# Side-chain swaps in a minibinder against a plant tRNA-binding domain

The target is a tRNA-binding domain-containing protein from Viridiplantae.

Target sequence: MELKVGKVLSVENHPESEKLYVEMVECGEDEPRLICSGLAPYMSKDDVLGKLVIVVANLKPRNMAGMKSNGMLLAASDAAHENVELLCAPEGAVPGERITWDGAENIEPHGVNKVAKKKIWEGVQKDLKTDATKGANWNGLPMLTSAGQCTCASLTDANVG

Starting binder sequence: MRKFTREEKDELFLKWSQIWEKIMDPVKIAFGGINHPRYWAIAKRSSRAFYKEFLEMIKELEQ

The predicted pose of the binder on its target:
Amino acid sequence: MELKVGKVLSVENHPESEKLYVEMVECGEDEPRLICSGLAPYMSKDDVLGKLVIVVANLKPRNMAGMKSNGMLLAASDAAHENVELLCAPEGAVPGERITWDGAENIEPHGVNKVAKKKIWEGVQKDLKTDATKGANWNGLPMLTSAGQCTCASLTDANVG
Amino acid sequence: MRKFTREEKDELFLKWSQIWEKIMDPVKIAFGGINHPRYWAIAKRSSRAFYKEFLEMIKELEQ
């Protein structure tokens, strides 16, 4: 499973769904990624545009209401799923850098190329939470960039997904 | 002082991005919307180029 910092370069309303945005996200790759996100009911376009987001860089595109999405943006949500906030990297994080964890000098974080990357994501997502400081953690380990820990705006002890 | 605060850079990026969006409006019309593969080929290259120019502009102004 690979998590990368991305810069949101553009945000469009999805032509076929009122719940979806379509984002172009710079991740330091050959070209920006087209990503569809379910953020429209929760965040304005200006709240998403230009943010340093955390991209799940899975290799399997998903069809989302007729558009192919090449990744997912991580967001925190409360238990009632009434509030959803993007998880963001702090200023200074570099688009394309990989998310690390405390002690992340471990070069093989998930036993590389396990049988199904989607199944690895499902296991990882269960342990992704924000803490009392609004910081994102995996299994209690802070999710770090070169510029510091990923955070959301206000949700504590929230699921990240 | 030529250093921009984070808030100033965010505001400038939003305005910069609005220019890109306006430039892309006729491209959207030409291809009949954002579902066309050639629209996205242009959008990917131009959005990255716009971002790189934004970064160079900020760097120059903060020198």

All structures and binding outcomes here are computed predictions, with no affinity measurements behind them.

## 1. Ser47Ile/Tyr51Val

In the binder's second helix, Ser47 touched target Leu9, and Tyr51 lay against target Lys7, Leu9 and Glu26. The mutant was predicted to bind about as well as the start, which remained the working design. Ile47 added target Met24, while Val51 kept only Leu9, so gains and losses may have cancelled.

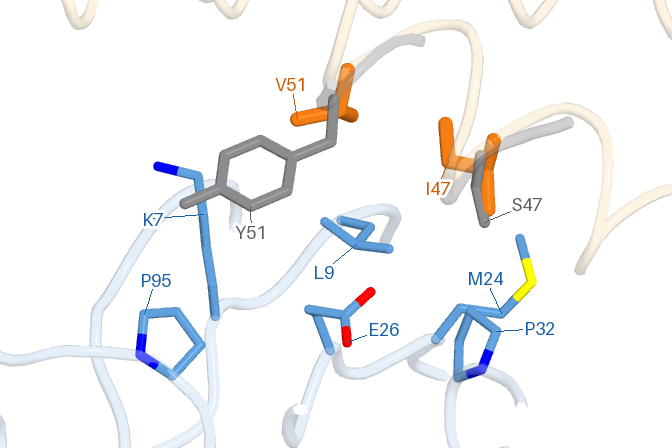
Ser47Ile/Tyr51Val near target Lys7, Leu9, Met24 and Glu26, with old side chains gray, new ones orange and target residues blue. In every panel, a dashed line is a polar contact in that particular model; the text follows the consensus of the predictions, so the two can differ.

## 2. Gln18Lys/Ile34Ser/Phe50Met

The binder's loop residue Ile34 rested on target Pro15; Gln18, in the first helix, and Phe50, in the second, had no steady partners. Introducing these swaps increased predicted affinity, and the mutant became the working design.

Lys18 formed a salt bridge with target Asp46, Ser34 only grazed Pro15, and Met50 made no lasting contact. Binder Asn35 also gained contacts with target Pro15 and Glu16. The new charge pair is a plausible contributor, though no swap was tested alone.

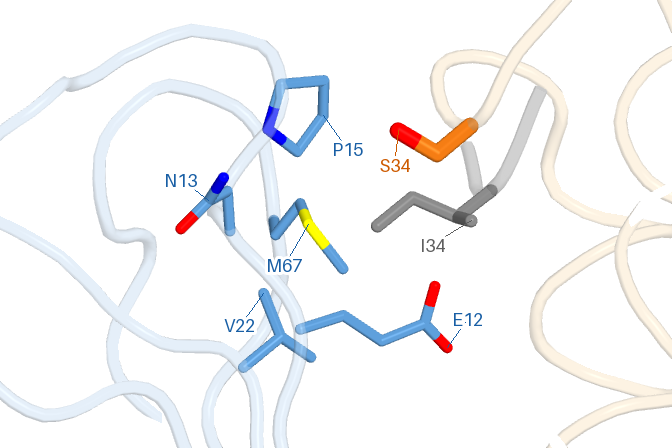
Ile34Ser beside target Glu12, Asn13 and Pro15.

## 3. Arg6Lys/Phe13Glu

In the first helix, Arg6 touched target Glu91, and Phe13 sat against target Lys7, Leu49 and Gly50. With these swaps, the binder's modelled hold was essentially unchanged, and the working design stood. Lys6 still met Glu91, while Glu13 made a salt bridge with Lys7, perhaps compensating for the ring's lost packing.

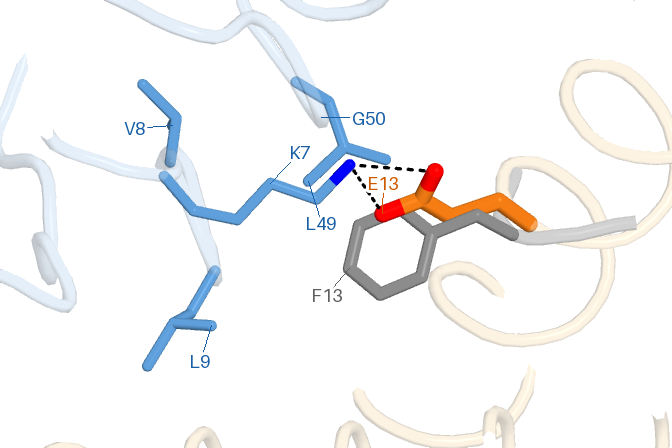
Phe13Glu among target Lys7, Leu49 and Gly50.

## 4. Phe13Asn/Lys18Arg

This mutant replaced the ring beside target Lys7 and the lysine paired with target Asp46. It was predicted to bind far worse and was dropped. No reliable pose emerged. Arginine keeps the positive charge, so suspicion falls more on Asn13, which offers neither a ring's surface nor glutamate's charge.

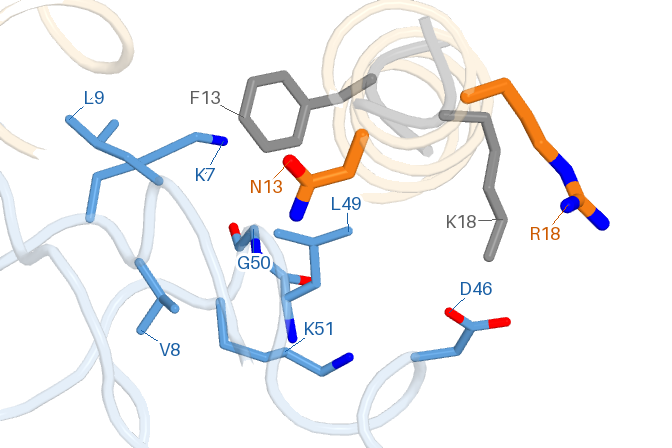
Phe13Asn/Lys18Arg overlaid on the working design's pose, near target Lys7, Asp46 and Leu49.

## 5. Leu14Phe/Tyr51Thr

Binder Leu14 touched target Asp46 and Leu49, while Tyr51 spanned target Lys7, Leu9 and Glu26. Introducing the pair sharply decreased predicted affinity, so neither was kept.

Phe14 retained only Asp46 and Thr51 only Leu9. The binder shifted, and its Lys28 lost a salt bridge to target Glu12. Similarly sized valine had been tolerated at 51 alongside Ile47, so the cause could be threonine's polarity, the bulky ring at 14, or both.

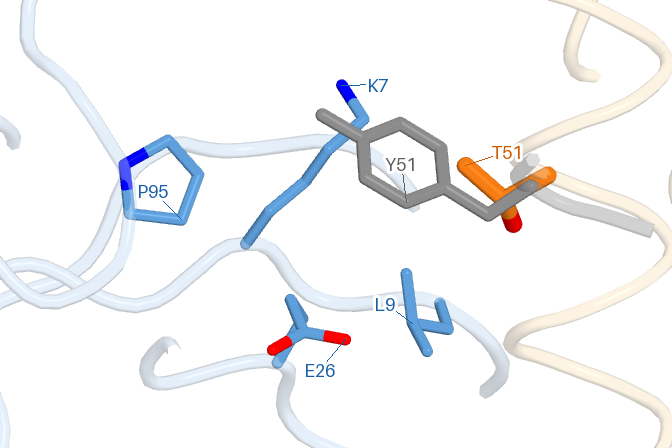
Tyr51Thr facing target Lys7, Leu9 and Glu26.

## 6. Asn35Leu/Arg48Lys

Binder Asn35 touched target Pro15 and hydrogen-bonded to Glu16. Arg48, in the second helix, made a salt bridge with target Glu26, hydrogen-bonded to the backbone of Glu29 and Asp30, and leaned on Glu31 and Pro32. With both replaced, the predicted hold hardly changed, and the working design stayed.

Leu35 traded the hydrogen bond for packing against target Pro15, Glu16 and Met67. Lys48 kept Glu26, Glu29 and Pro32, apparently enough of arginine's network.

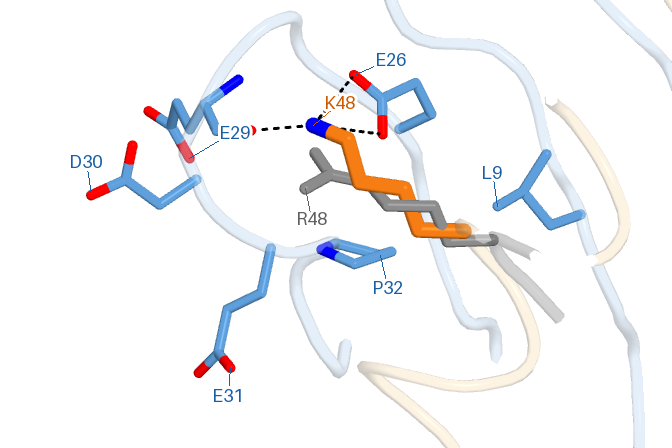
Arg48Lys beside target Glu26 and the loop from Glu29 to Pro32.

## 7. Ser17Ala/Lys18Met/Lys28Arg

Along the first helix, Ser17 touched target Leu49, while Lys18 and Lys28 paired with target Asp46 and Glu12, respectively. The swaps made the binder worse in the prediction and were discarded. Ala17 still reached Leu49, but neither Met18 nor Arg28 found a steady partner. The lost salt bridges probably mattered, and keeping the charge at 28 did not preserve its pairing.

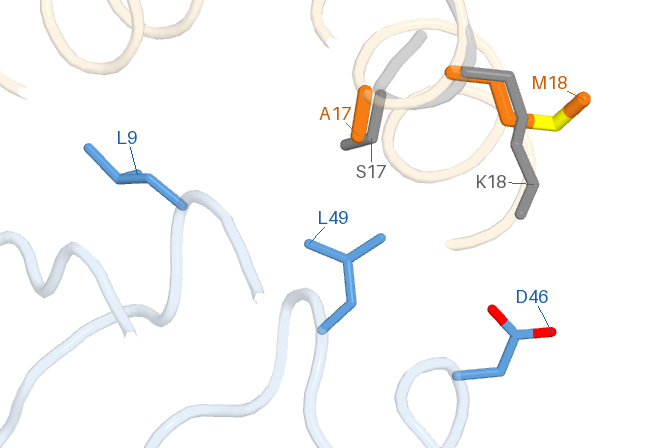
Ser17Ala/Lys18Met near target Leu9, Asp46 and Leu49.

## 8. Phe13Tyr/Leu14Ala/Tyr51Phe

Binder Phe13 and Leu14 shared target Leu49, and Tyr51 joined Phe13 at target Lys7. Introducing these swaps greatly decreased computed affinity, and the mutant was set aside. It could not be placed with confidence. Alanine removes most of leucine's hydrophobic surface, a possible cause, but adding a hydroxyl at 13 or removing one at 51 could also have hurt.

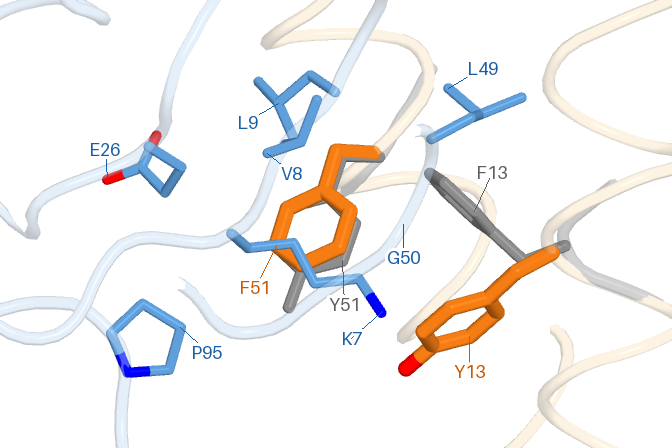
Phe13Tyr/Tyr51Phe superimposed on the working design's pose, around target Lys7, Leu9, Glu26 and Leu49.

## 9. Ala43Gly/Lys44Tyr/Arg48Lys

In the second helix, Ala43 brushed target Glu12 and Met24. Lys44 lay along target Met24 and Pro32 and paired with Glu31, while Arg48 engaged Glu26 and the adjoining loop. With these swaps, the modelled hold loosened greatly, and they were rejected.

The binder adopted a different pose, with Gly43 out of steady contact, Tyr44 hydrogen-bonded to target Glu12 and Lys48 against target Leu34. Since Lys48 had been tolerated earlier, the lost charge at 44 or helix-weakening glycine seems the likelier cause.

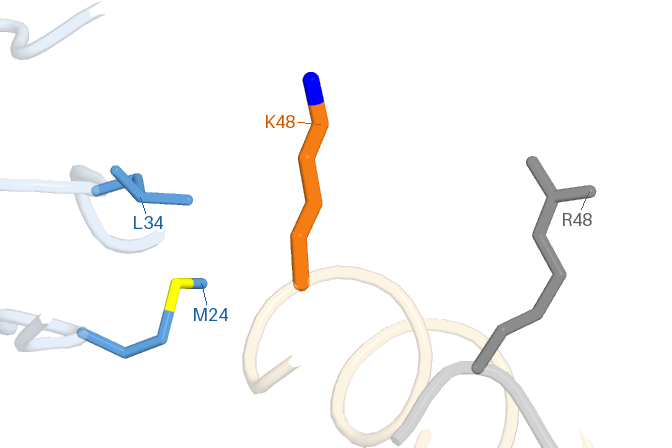
Arg48Lys near target Met24 and Leu34, with the old binder laid onto the mutant's pose.

## 10. Ser17Pro/Tyr39Ala/Arg48Phe

Binder Ser17 touched target Leu49, Tyr39 hydrogen-bonded to target Glu12, and Arg48 paired with target Glu26. The mutant was expected to bind far worse and went no further. Its placement was too uncertain to read contacts. Each swap could be responsible: proline disrupts helices, alanine lacks tyrosine's hydroxyl, and phenylalanine offers acidic neighbours no countercharge.

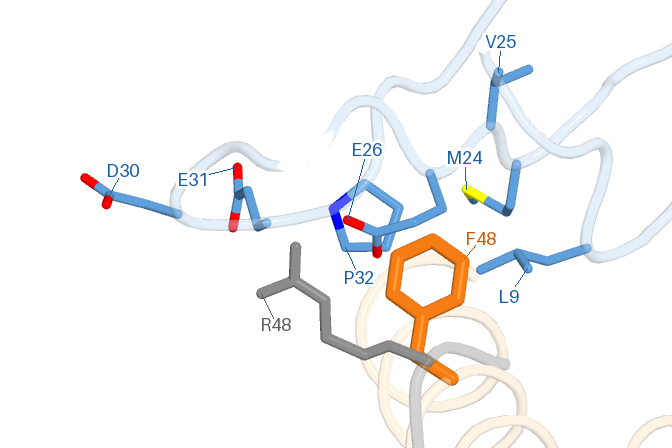
Arg48Phe overlaid on the working design's pose, beside target Glu26, Asp30, Glu31 and Pro32.

## 11. Arg6Tyr/Phe13Ile/Asn35Asp

Binder Arg6 met target Glu91, Phe13 covered target Lys7, Leu49 and Gly50, and Asn35 hydrogen-bonded to target Glu16. Introducing this set decreased predicted affinity by a wide margin, so the working design stood.

Tyr6 touched target Glu91 and Gly92, but Ile13 lost steady contact and Asp35 sat close to the like-charged Glu16. Binder Asp10 gained a salt bridge with target Lys7 but also approached Glu91. Lost packing and charge repulsion may both have contributed.

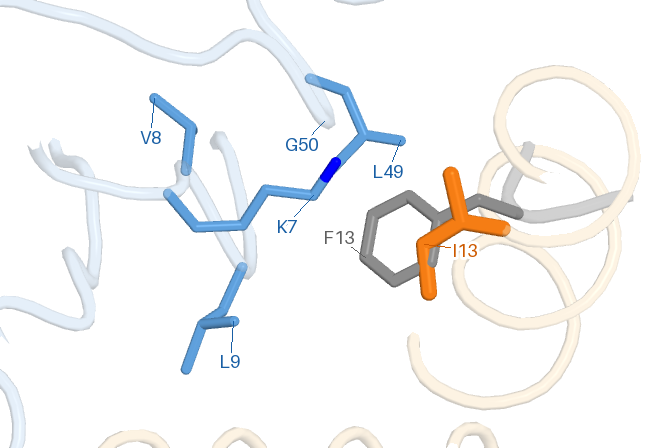
Phe13Ile opposite target Lys7, Leu49 and Gly50.

## 12. Phe13Gln/Lys44Val/Ser47Met

Binder Phe13 lay beside target Lys7, Lys44 paired with target Glu31, and Ser47 touched target Leu9. With these swaps, the computed hold loosened drastically, and none was retained. The model gave no dependable pose. Glutamine cannot form the salt bridge that Glu13 made, and valine lacks lysine's reach and charge, but the blame cannot be divided.

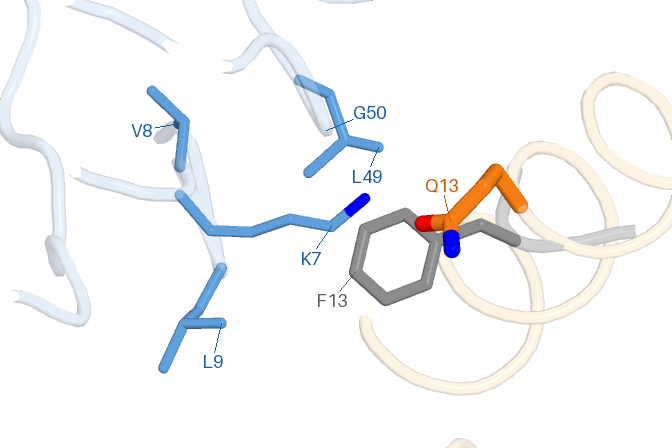
Phe13Gln laid onto the working design's pose, near target Lys7, Leu9 and Leu49.

## 13. Leu14Met/Ala43Val

Binder Leu14 rested against target Asp46 and Leu49, while Ala43 only skimmed target Glu12 and Met24. The swaps made little difference to predicted binding and were not carried forward. Met14 kept both of leucine's partners and Val43 settled against Met24, suggesting that these sites accept modest hydrophobic changes.

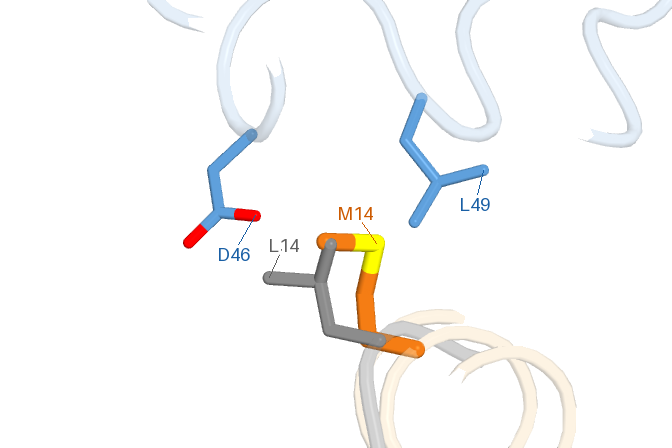
Leu14Met against target Asp46 and Leu49.

## 14. Arg6Gln/Asn35Lys

Binder Arg6 touched target Glu91, and Asn35 met the target loop at Pro15 and Glu16. Introducing the pair increased predicted affinity, making this mutant the working design.

Gln6 still touched Glu91, while Lys35 lay along Pro15 and Glu16 and formed a salt bridge with the latter. Binder Ser17 also gained a hydrogen bond to the backbone of target Leu9, and Met50 reached that leucine. Charge matching at 35 fits the series, as leucine had appeared in a neutral mutant and aspartate in a much poorer one, though always with other swaps.

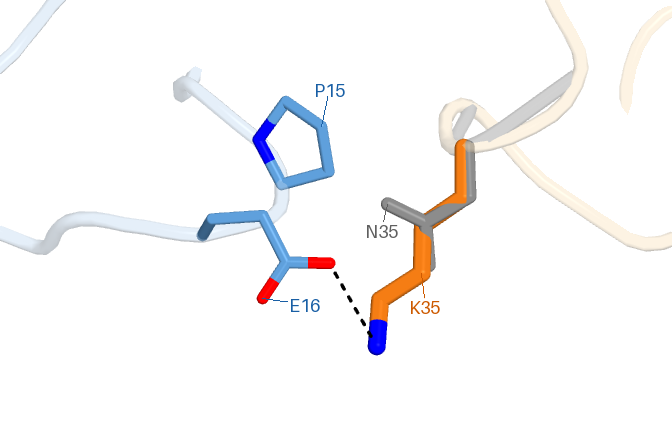
Asn35Lys beside target Pro15 and Glu16.

## 15. Arg45Lys/Arg48Lys

In the second helix, Arg45 had no steady partner, while Arg48 engaged target Glu26 and the loop from Glu29 to Pro32. With both lysines, the predicted hold was about the same, and the working design stayed. Lys45 made no lasting contact, and Lys48 again preserved the Glu26 salt bridge, probably the essential part of its role.

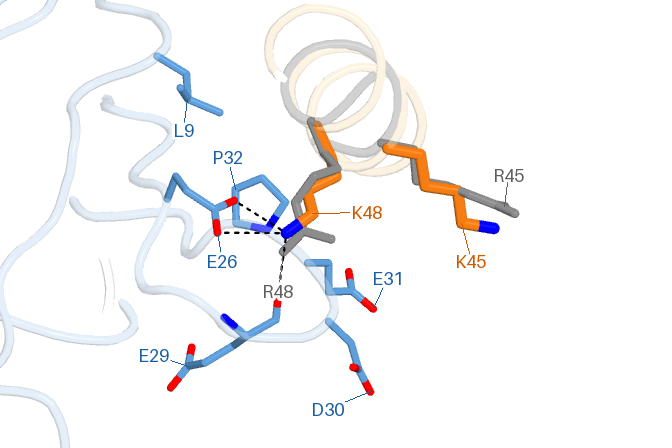
Arg45Lys/Arg48Lys near target Glu26, Glu29 and Pro32.

## 16. Ile29Glu/Arg48Lys

Binder Ile29, in the first helix, had no steady target contact, and Arg48 still paired with target Glu26. The mutant was predicted to bind better and became the working design.

The binder's new Glu29 also lacked a partner. Lys48 held target Glu26, Pro32 and the backbone of target Glu29, while Lys44 lost its salt bridge to target Glu31. Lys48 had brought no gain in other combinations, hinting at an indirect effect from position 29, but the contacts do not explain the improvement.

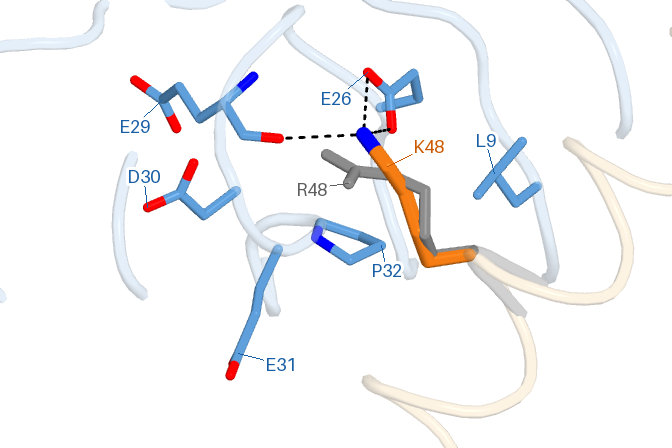
Arg48Lys facing target Glu26, Glu29 and Pro32.

## What the target wants from a binder

Mutant 16 was the best design overall, carrying Arg6Gln/Gln18Lys/Ile29Glu/Ile34Ser/Asn35Lys/Arg48Lys/Phe50Met. It was predicted to bind far better than the start, with a confidently modelled interface.

Final binder sequence: MRKFTQEEKDELFLKWSKIWEKIMDPVKEAFGGSKHPRYWAIAKRSSKAMYKEFLEMIKELEQ

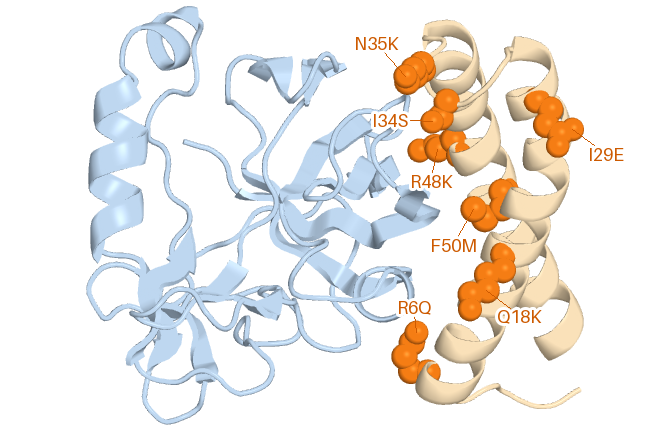
The final complex, with the target pale blue, the binder pale orange and side chains that differ from the start as orange spheres.

The predictions favor hydrophobic packing surrounded by positive charges. Binder Phe13, Met50 and Tyr51 gathered around target Leu9, Leu14 met target Leu49, and Trp40, never varied, covered target Val22, Met24, Leu34 and Met67. Lysines at binder positions 18, 28, 35 and 48 paired with target Asp46, Glu12, Glu16 and Glu26, respectively, and arginine served at 48 too. Binder Ser17 and Tyr39 added hydrogen bonds, and the long side chain of Lys44 lay across target Met24 and Pro32.

Position 13 appeared to need phenylalanine or a glutamate able to pair with target Lys7, and position 14 leucine or methionine. Although the swaps were always tested in groups, the predictions argue against other residues at those two sites, an acid at 35, uncharged residues at 18, 44 or 48, and proline or glycine within the contacting helices.